# Redesigning a minibinder for an Actinomycetes zinc-finger protein

The target is a zinc-finger protein from Actinomycetes: MSDWSSLERFLRTDPLDAGCAGTFALLDLYVEERLAGGDPEERFPGVAVHLRSCDPCLDDYEGLLAAVET

The starting minibinder: SSSSKDQAAASKSIALMLLEAMRILKRIVGAKEAMKLMQKLKAKVLEIVEEVKADPSKESLKKALRRVRDEKDDAIKEAEKIAN

In silico complex, binder last:
């Protein structure tokens, strides 16, 4: 497993449609809330719902969060 | 050559620059245009990461960080042109 794999997961993700734009609009705040020890699922429930049903957006979130936490 | 610790630190620095870029681009042009600009930025940064992985020296890491910062700045300038 390379030290670059989480960043690459984020870099390779291409959310495909306008439904993903709503998640992208809040993604930075969602990640920052998680990093701050808050509850992003409670703060941004629409994003949480979308991430459970959209693999590209979930890959975006998980890749970015893991890369910034290393 | 660079250590695994040096590469992990560079990867984190790049991710933080991209997180900041998302916030800044979104503020300038709104989420929809920021998403498009971010996809272009991701493609350029991926090329930089692939190059550093092929030759992972401390100098390559420093160069990669500088290049990513330059690409982030260019994306911001592009957003400012769109907004104006």
């Amino acid at each position: 497993m390379s030290d670059w794999s989480s960043l690459e997961r984020f870099l390779r993700t291409d959310p495909l449609d306008a439904g993903c734009a709503g998640t992208f609009a809040l993604l930075d705040l969602y990640v920052e809330e998680r990093l701050a020890g808050g509850d992003p699922e409670e703060r941004f429930p629409g994003v949480a719902v979308h991430l459970r049903s959209c693999d590209p957006c979930l890959d975006d979130y998980e890749g970015l969060l893991a890369a910034v936490e290393t | 050559s660079s250590s695994s610790k040096d590469q992990a630190a560079a990867s984190k620095s790049i991710a933080l620059m991209l997180l900041e870029a998302m916030r800044i681009l979104k503020r300038i042009v709104g989420a929809k245009e920021a998403m498009k600009l971010m996809q272009k930025l991701k493609a350029k940064v991926l090329e930089i990461v692939e190059e550093v992985k092929a030759d992972p020296s401390k100098e390559s890491l420093k160069k990669a960080l500088r290049r990513v910062r330059d690409e982030k700045d260019d994306a911001i300038k592009e957003a400012e042109k769109i907004a104006n």

All structures here are computer models, and every effect on binding is predicted from them rather than measured.

## p.Gln7Val and p.Val52Met

The starting design is our first template, the best design so far. Its Gln7 hydrogen-bonds to target Trp4, which its Val52 also touches. Evaluated for predicted binding, p.Gln7Val with p.Val52Met gets an unfavorable call. The mutant cannot be placed reliably on the target, so a disturbed fit around that tryptophan is only a guess.

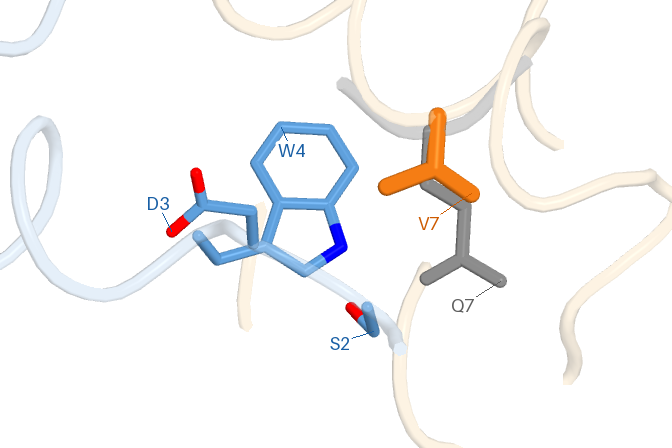
Binder p.Gln7Val near target Asp3 and Trp4, with the old side chain gray, the new one orange and target residues blue. Dashes in these pictures mark polar contacts in a single prediction; some don't hold up in repeat predictions, and the text doesn't count them.

## p.Ala8Lys and p.Val52Asp

These substitutions put charges in place of binder Ala8, which touches target Asp3, and binder Val52, beside target Trp4. Benchmarked against the template, the mutant ranks lower for predicted binding. No dependable pose emerges. A carboxylate may be uncomfortable against the indole ring, but the lysine could also be responsible.

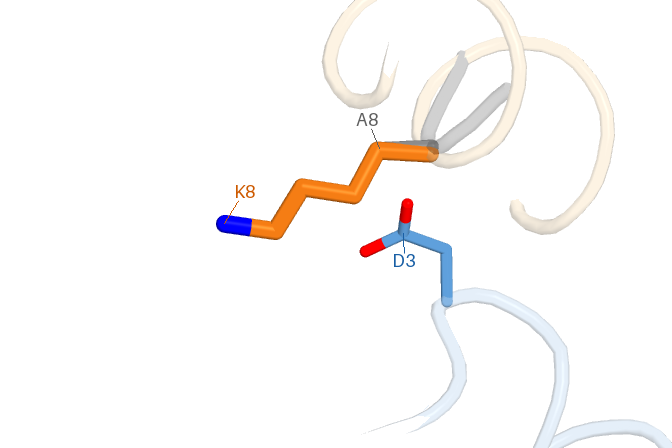
Binder p.Ala8Lys beside target Asp3.

## p.Arg23Lys and p.Lys42Met

Binder Arg23 only grazes target Asp28 and Glu32. Binder Lys42 lies against the target's Phe10 and Leu11, hydrogen-bonds to its backbone and forms a salt bridge with its Asp60. With lysine at 23 and methionine at 42, one would expect tighter binding than the template's.

Binder Lys23 forms a salt bridge with target Glu32, while Met42 settles among target Phe10, Leu11, Thr13, Pro15 and Phe24. This largely nonpolar pocket plausibly prefers a side chain that brings no charge to bury, though either substitution may contribute. The mutant becomes the template.

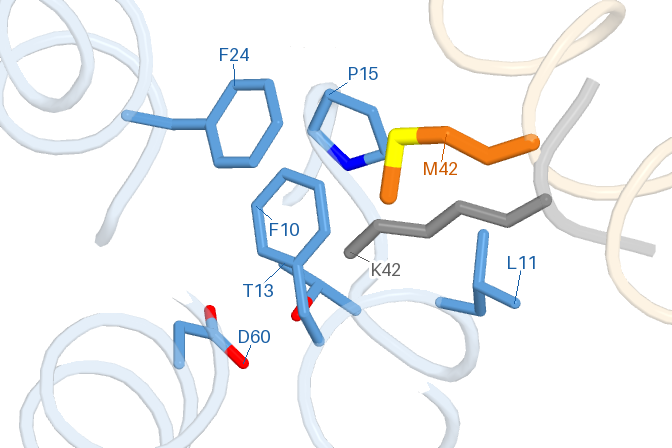
Binder p.Lys42Met among target Phe10, Leu11, Pro15, Phe24 and Asp60.

## p.Lys12Arg and p.Leu19Ser

Binder Lys12 touches target Val68, and binder Leu19 rests against target Asp28 and Glu32. For the change to arginine and serine, the computed verdict is destabilizing for binding. The mutant's placement is uncertain. Arginine preserves the charge, so the loss of leucine's nonpolar bulk is the more tempting explanation.

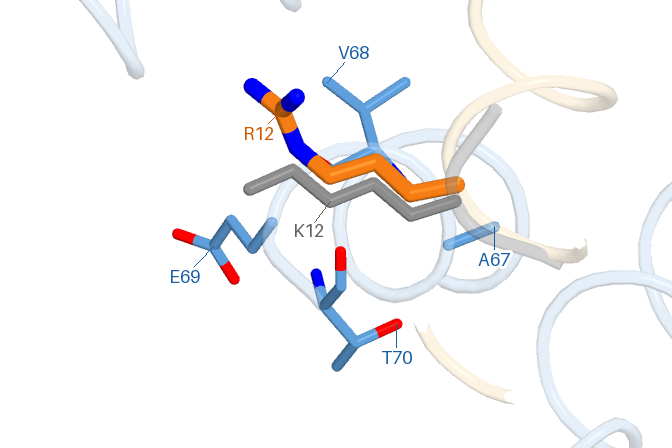
Binder p.Lys12Arg near target Ala67, Val68, Glu69 and Thr70.

## p.Gln7His and p.Ile14Val

Binder Gln7 hydrogen-bonds to target Trp4, while binder Ile14 touches target Trp4 and Leu7. When histidine and valine are evaluated in their places, the prediction is favorable.

Binder His7 keeps the hydrogen bond and adds contact with target Asp3. The shorter Val14 touches only target Leu7, and binder Ala10 now meets the tryptophan. Together, the substitutions may let that ring sit more comfortably against the first helix. Both are carried forward.

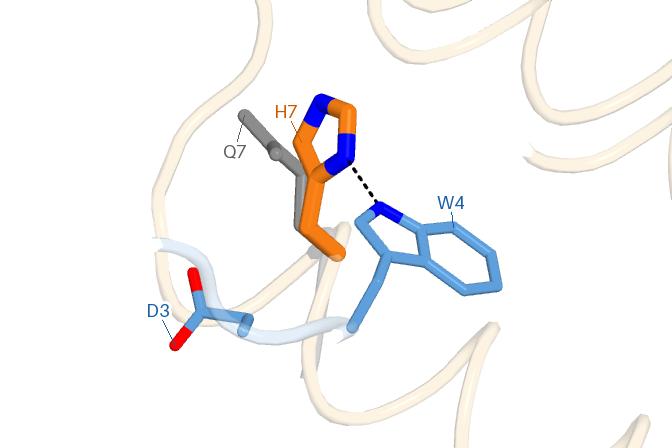
Binder p.Gln7His beside target Asp3 and Trp4.

## p.Leu19His and p.Glu50Ala

Histidine replaces binder Leu19, next to target Asp28, and alanine replaces binder Glu50, the salt-bridge partner of target Arg12. Against the template, this mutant ranks far lower for predicted binding. It has no trustworthy pose, but alanine cannot keep the salt bridge, and a polar ring may be a poor stand-in for leucine.

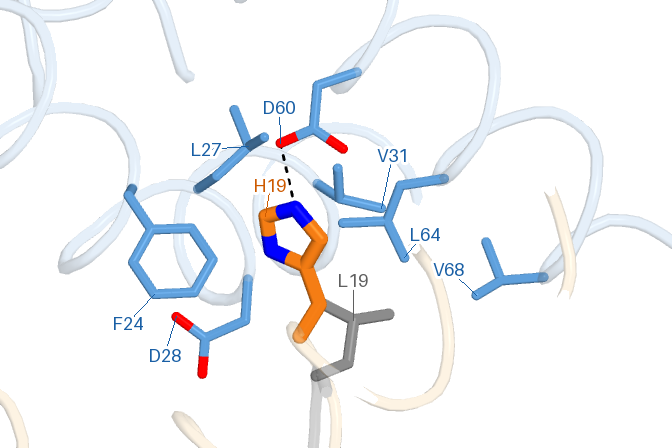
Binder p.Leu19His with target Phe24, Asp28 and Leu64.

## p.Ala15Thr and p.Asp55Ala

Binder Ala15 faces target Ala67 and Val68, whereas binder Asp55 sits in a loop without lasting target contact. One would expect the mutant, with threonine at 15 and alanine at 55, to bind far more tightly than the template.

Thr15 additionally reaches target Leu64. Binder Lys12 gains contact with target Ala67 and a hydrogen bond to the backbone of target Val68, and the backbone of binder Lys23 bonds to target Asp28. Threonine probably fills spare room, although an indirect effect of the loop substitution remains possible. This is the new template.

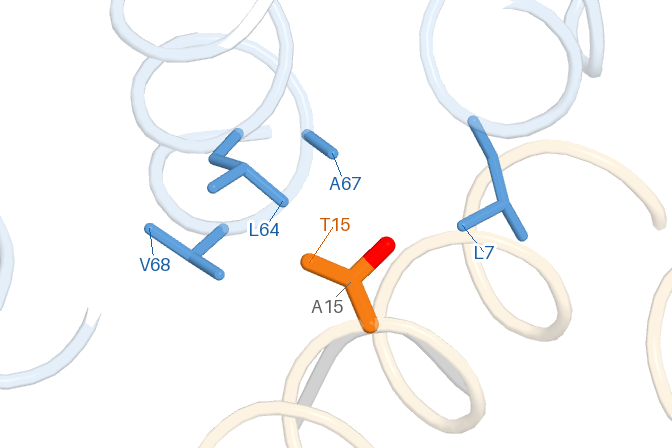
Binder p.Ala15Thr among target Leu7, Leu64, Ala67 and Val68.

## p.Lys12Glu and p.Leu46Ala

Binder Lys12 hydrogen-bonds to the target backbone at Val68 and Thr70, and binder Leu46 lies against target Leu11 and Arg12. For glutamate and alanine here, the predicted verdict is strongly destabilizing. No reliable complex emerges. Glutamate cannot donate lysine's hydrogen bonds, and alanine probably leaves a gap in the packing.

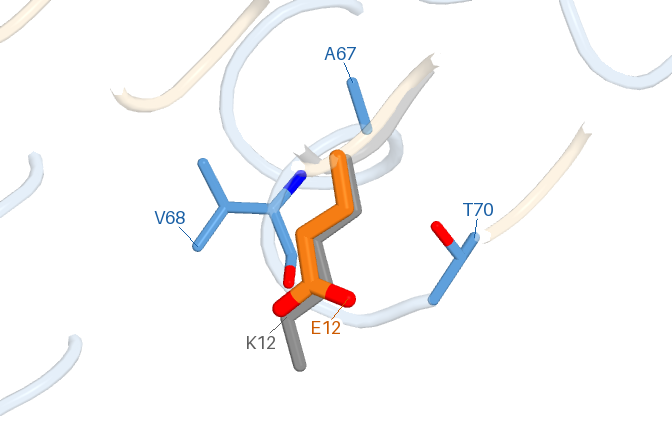
Binder p.Lys12Glu beside target Ala67, Val68 and Thr70.

## p.Met22His and p.Lys53Asn

Binder Met22 touches target Phe24 and Asp28, while binder Lys53 lies along target Trp4 and pairs with target Glu8. Evaluated for predicted binding, the histidine and asparagine substitutions get a strongly unfavorable call. The new contacts are uncertain, but likely costs are extra polarity beside the phenylalanine and the loss of a salt bridge.

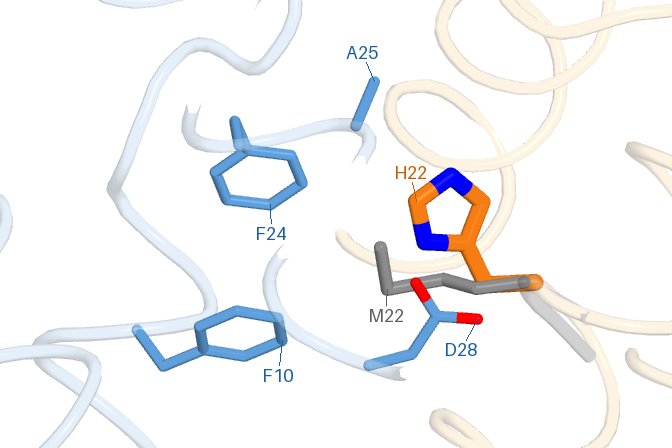
Binder p.Met22His, overlaid on the template's pose, near target Phe10, Phe24, Ala25 and Asp28.

## p.Met42Lys and p.Leu46Lys

Lysines replace binder Met42, in the pocket by target Phe10 and Phe24, and binder Leu46, over target Leu11 and Arg12. Benchmarked against the template, the mutant ranks far lower for modelled binding. It finds no convincing pose. The lysines presumably bring unwelcome charge to a nonpolar patch, and target Arg12 may add repulsion.

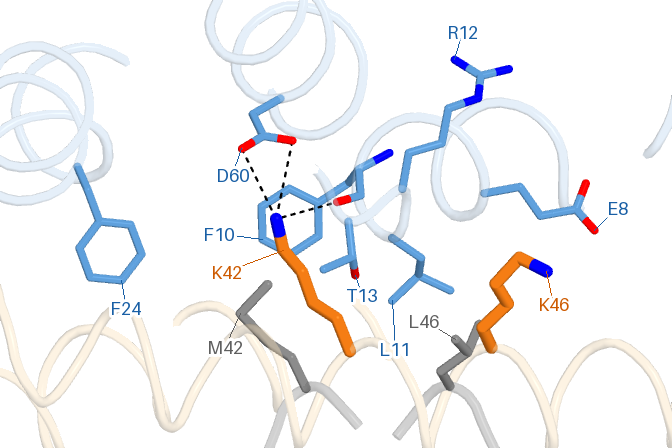
Binder p.Met42Lys and p.Leu46Lys with target Phe10, Leu11, Arg12 and Phe24.

## p.Leu19Met and p.Val45His

Binder Leu19 touches target Asp28, and binder Val45 touches target Leu11. With methionine and histidine in their places, one would expect much weaker binding than the template's.

Both new residues keep those partners, and Met19 also reaches target Leu64. However, binder Lys12 loses its contact with target Ala67 and its hydrogen bond to target Val68, and binder Lys23 loses its backbone bond to target Asp28. The bulkier histidine may be nudging the binder out of position.

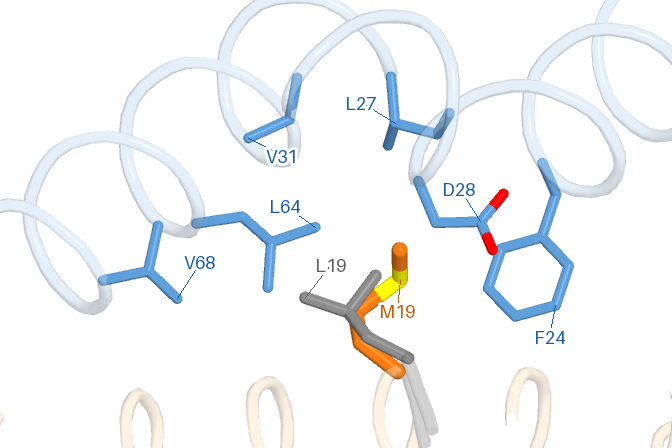
Binder p.Leu19Met near target Phe24, Asp28 and Leu64.

## p.Met42Lys and p.Val52Ala

Binder Met42, nestled against target Phe10, Leu11, Pro15 and Phe24, reverts to lysine. Binder Val52, now just brushing target Trp4, shrinks to alanine. The computed verdict is strongly destabilizing for binding. There is no reliable pose to inspect, but the valine's marginal contact suggests that charge in the pocket is the larger problem.

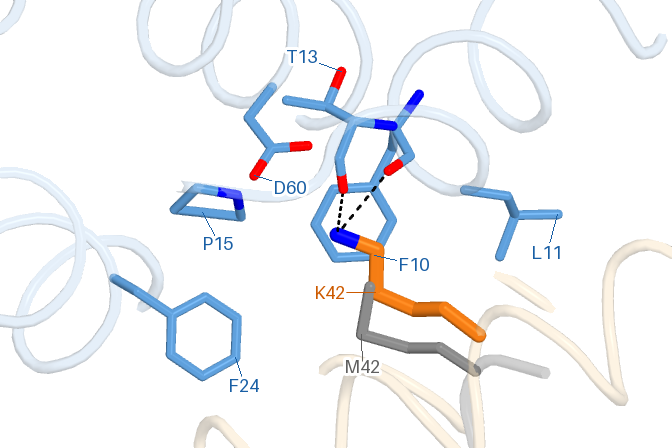
Binder p.Met42Lys among target Phe10, Leu11, Pro15, Phe24 and Asp60.

## p.His7Leu and p.Lys77Arg

Binder His7 touches target Asp3 and hydrogen-bonds to target Trp4. Binder Lys77, on the third helix, makes no consistent target contact. With leucine and arginine evaluated in their places, the predicted effect on binding is favorable.

Binder Leu7 lies against the tryptophan, which now hydrogen-bonds to the backbone of binder Val49. That valine also reaches target Leu7, and binder Leu18 meets target Leu11. Some contacts go, including the hydrogen bond from binder Ser4 to target Asp3, but better nonpolar packing may outweigh them. Both substitutions join the template.

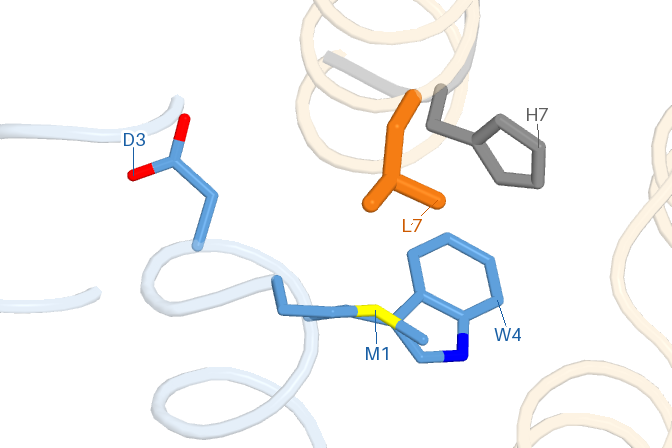
Binder p.His7Leu beside target Met1, Asp3 and Trp4.

## p.Thr15Trp and p.Lys53Leu

Tryptophan replaces binder Thr15, which touches target Leu64 and Ala67, and leucine replaces binder Lys53, which pairs with target Glu8. Compared with the template, the mutant ranks lower for predicted binding.

Trp15 additionally reaches target Ser6, Leu7, Phe10 and Gly63, and Leu53 touches target Trp4 and Glu8. Yet the salt bridge disappears, as does the backbone hydrogen bond from binder Val49. The broader contact apparently does not repay those losses.

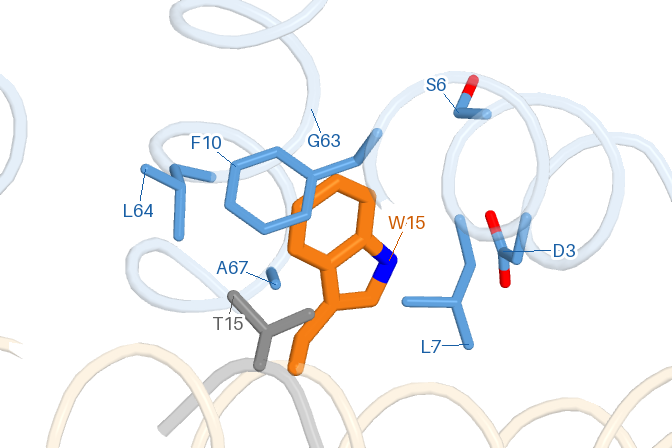
Binder p.Thr15Trp among target Ser6, Leu7, Phe10, Gly63, Leu64 and Ala67.

## p.Met22Phe and p.Glu50Leu

Binder Met22 rests against target Phe24 and Asp28. Binder Glu50 pairs with target Arg12 but also sits near the like-charged target Glu8. One would expect the phenylalanine and leucine mutant to bind far more weakly than the template.

Phe22 adds contact with target Ala25, and Leu50 touches target Glu8, while binder Leu18 parts from target Leu11. Losing the salt bridge may cost more than relieving the repulsion saves, or the rigid ring may fit less well than methionine.

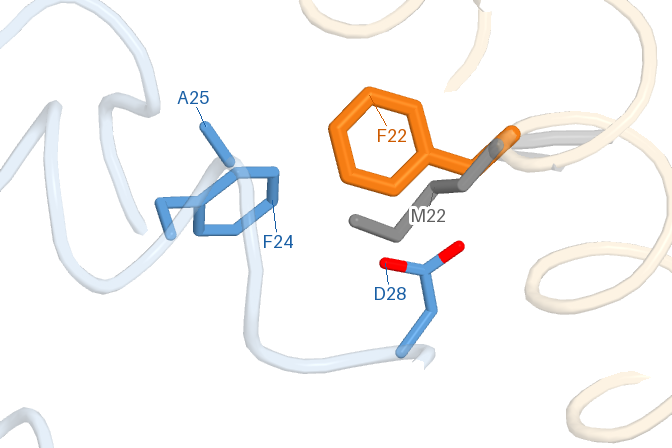
Binder p.Met22Phe beside target Phe24, Ala25 and Asp28.

## p.Lys36Glu and p.Val45Asn

Binder Lys36 touches target Leu16, and binder Val45 touches target Leu11. For the change to glutamate and asparagine, the predicted verdict is strongly destabilizing.

Glu36 scarcely reaches its leucine, whereas Asn45 stays in contact, setting a polar amide against a greasy side chain. Farther away, binder Leu7 and Ala10 lose touch with target Trp4. The amide is a plausible culprit, but so is added negative charge facing an acidic target.

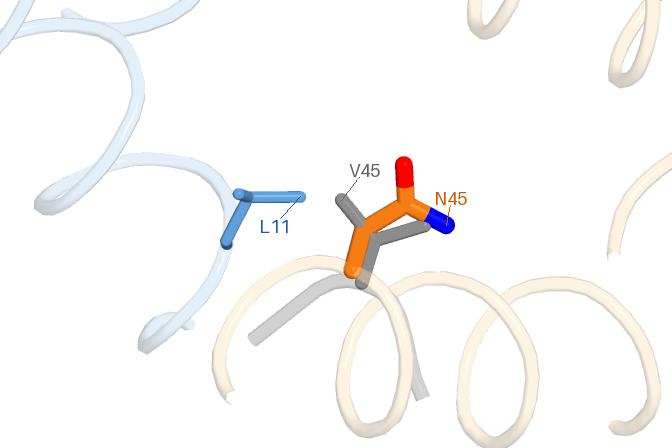
Binder p.Val45Asn beside target Leu11.

## p.Glu50Tyr and p.Lys53Phe

Binder Glu50 and Lys53 form salt bridges with target Arg12 and Glu8, respectively. When aromatic replacements are evaluated for predicted binding, the call is strongly unfavorable. Tyr50 hydrogen-bonds to both charged target residues, and Phe53 lies against target Trp4 and Glu8. These neutral contacts seem to be poor substitutes for complementary charges.

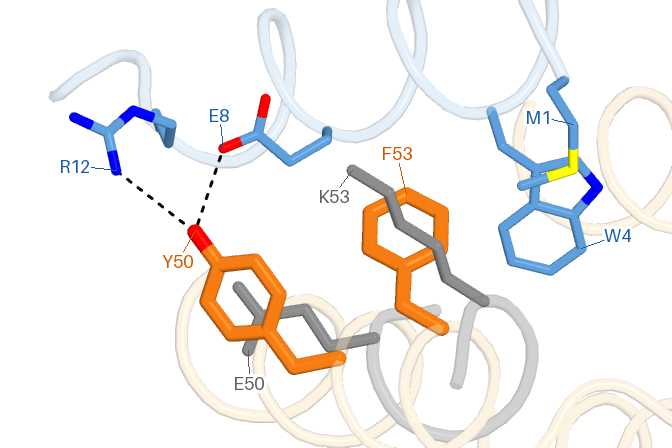
Binder p.Glu50Tyr and p.Lys53Phe near target Trp4, Glu8 and Arg12.

## p.Lys53Ile and p.Leu61Asp

Isoleucine replaces binder Lys53, the partner of target Glu8, and aspartate replaces binder Leu61, which reaches target Trp4 from the third helix. Against the template, the mutant ranks far lower for predicted binding.

Ile53 touches target Trp4 and Glu8 without a salt bridge, and Asp61 hydrogen-bonds to the tryptophan. Binder Leu7 loses that ring, and binder Leu18 loses target Phe10 and Leu11. The new bond probably cannot offset the missing ion pair and a charge in nonpolar surroundings.

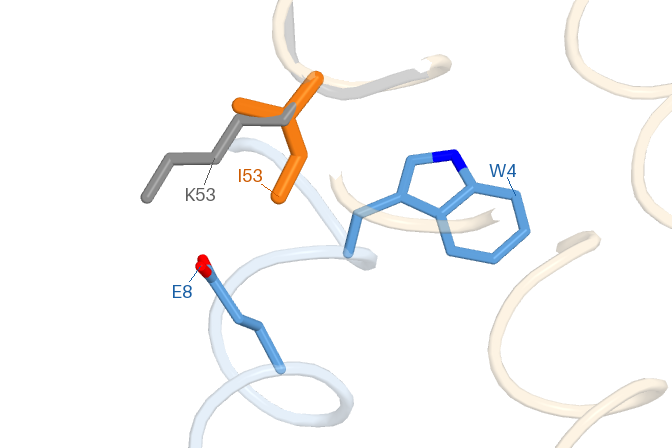
Binder p.Lys53Ile near target Trp4 and Glu8, with the template overlaid on the mutant's pose.

## The design with p.Gln7Leu, p.Ile14Val, p.Ala15Thr, p.Arg23Lys, p.Lys42Met, p.Asp55Ala and p.Lys77Arg

The best design overall is the template completed by p.His7Leu and p.Lys77Arg. Its interface is modelled with confidence, and it is predicted to bind far better than the starting design.

Its sequence: SSSSKDLAAASKSVTLMLLEAMKILKRIVGAKEAMKLMQKLMAKVLEIVEEVKAAPSKESLKKALRRVRDEKDDAIREAEKIAN

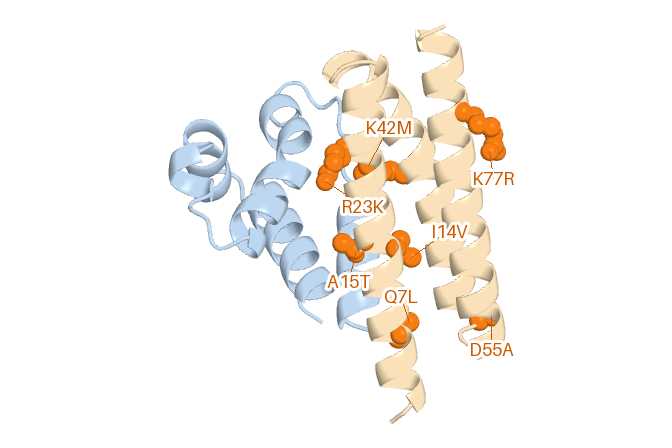
The final complex, with the target pale blue, the binder pale orange and side chains that differ from the start as orange spheres.

## What this target wants from a binder

Because the substitutions come in pairs, preferences at single positions are inferences. The predictions favor a nonpolar center, with binder Leu7, Ala10, Val49, Val52 and Leu61 surrounding target Trp4. Binder Leu18, Met22, Met42, Val45 and Leu46 cover the patch formed by target Phe10, Leu11 and Phe24. Modest side chains appear to suit binder positions 14 and 15, with valine against target Leu7 and threonine against target Leu64 and Ala67.

Around that center, the predictions favor complementary charges. Binder Lys23, Lys26, Glu50 and Lys53 pair with target Glu32, Asp28, Arg12 and Glu8, respectively, while binder Lys12 donates hydrogen bonds to the target's C-terminal backbone.

They disfavor mutants that put charged or polar residues at binder positions 19, 22, 42, 45, 46 or 61, or that trade the salt bridges at 50 and 53 for neutral contacts. Extra bulk also deserves caution: the mutants with large aromatic rings at 15 or 22 touch more of the target there, yet are predicted to bind more weakly.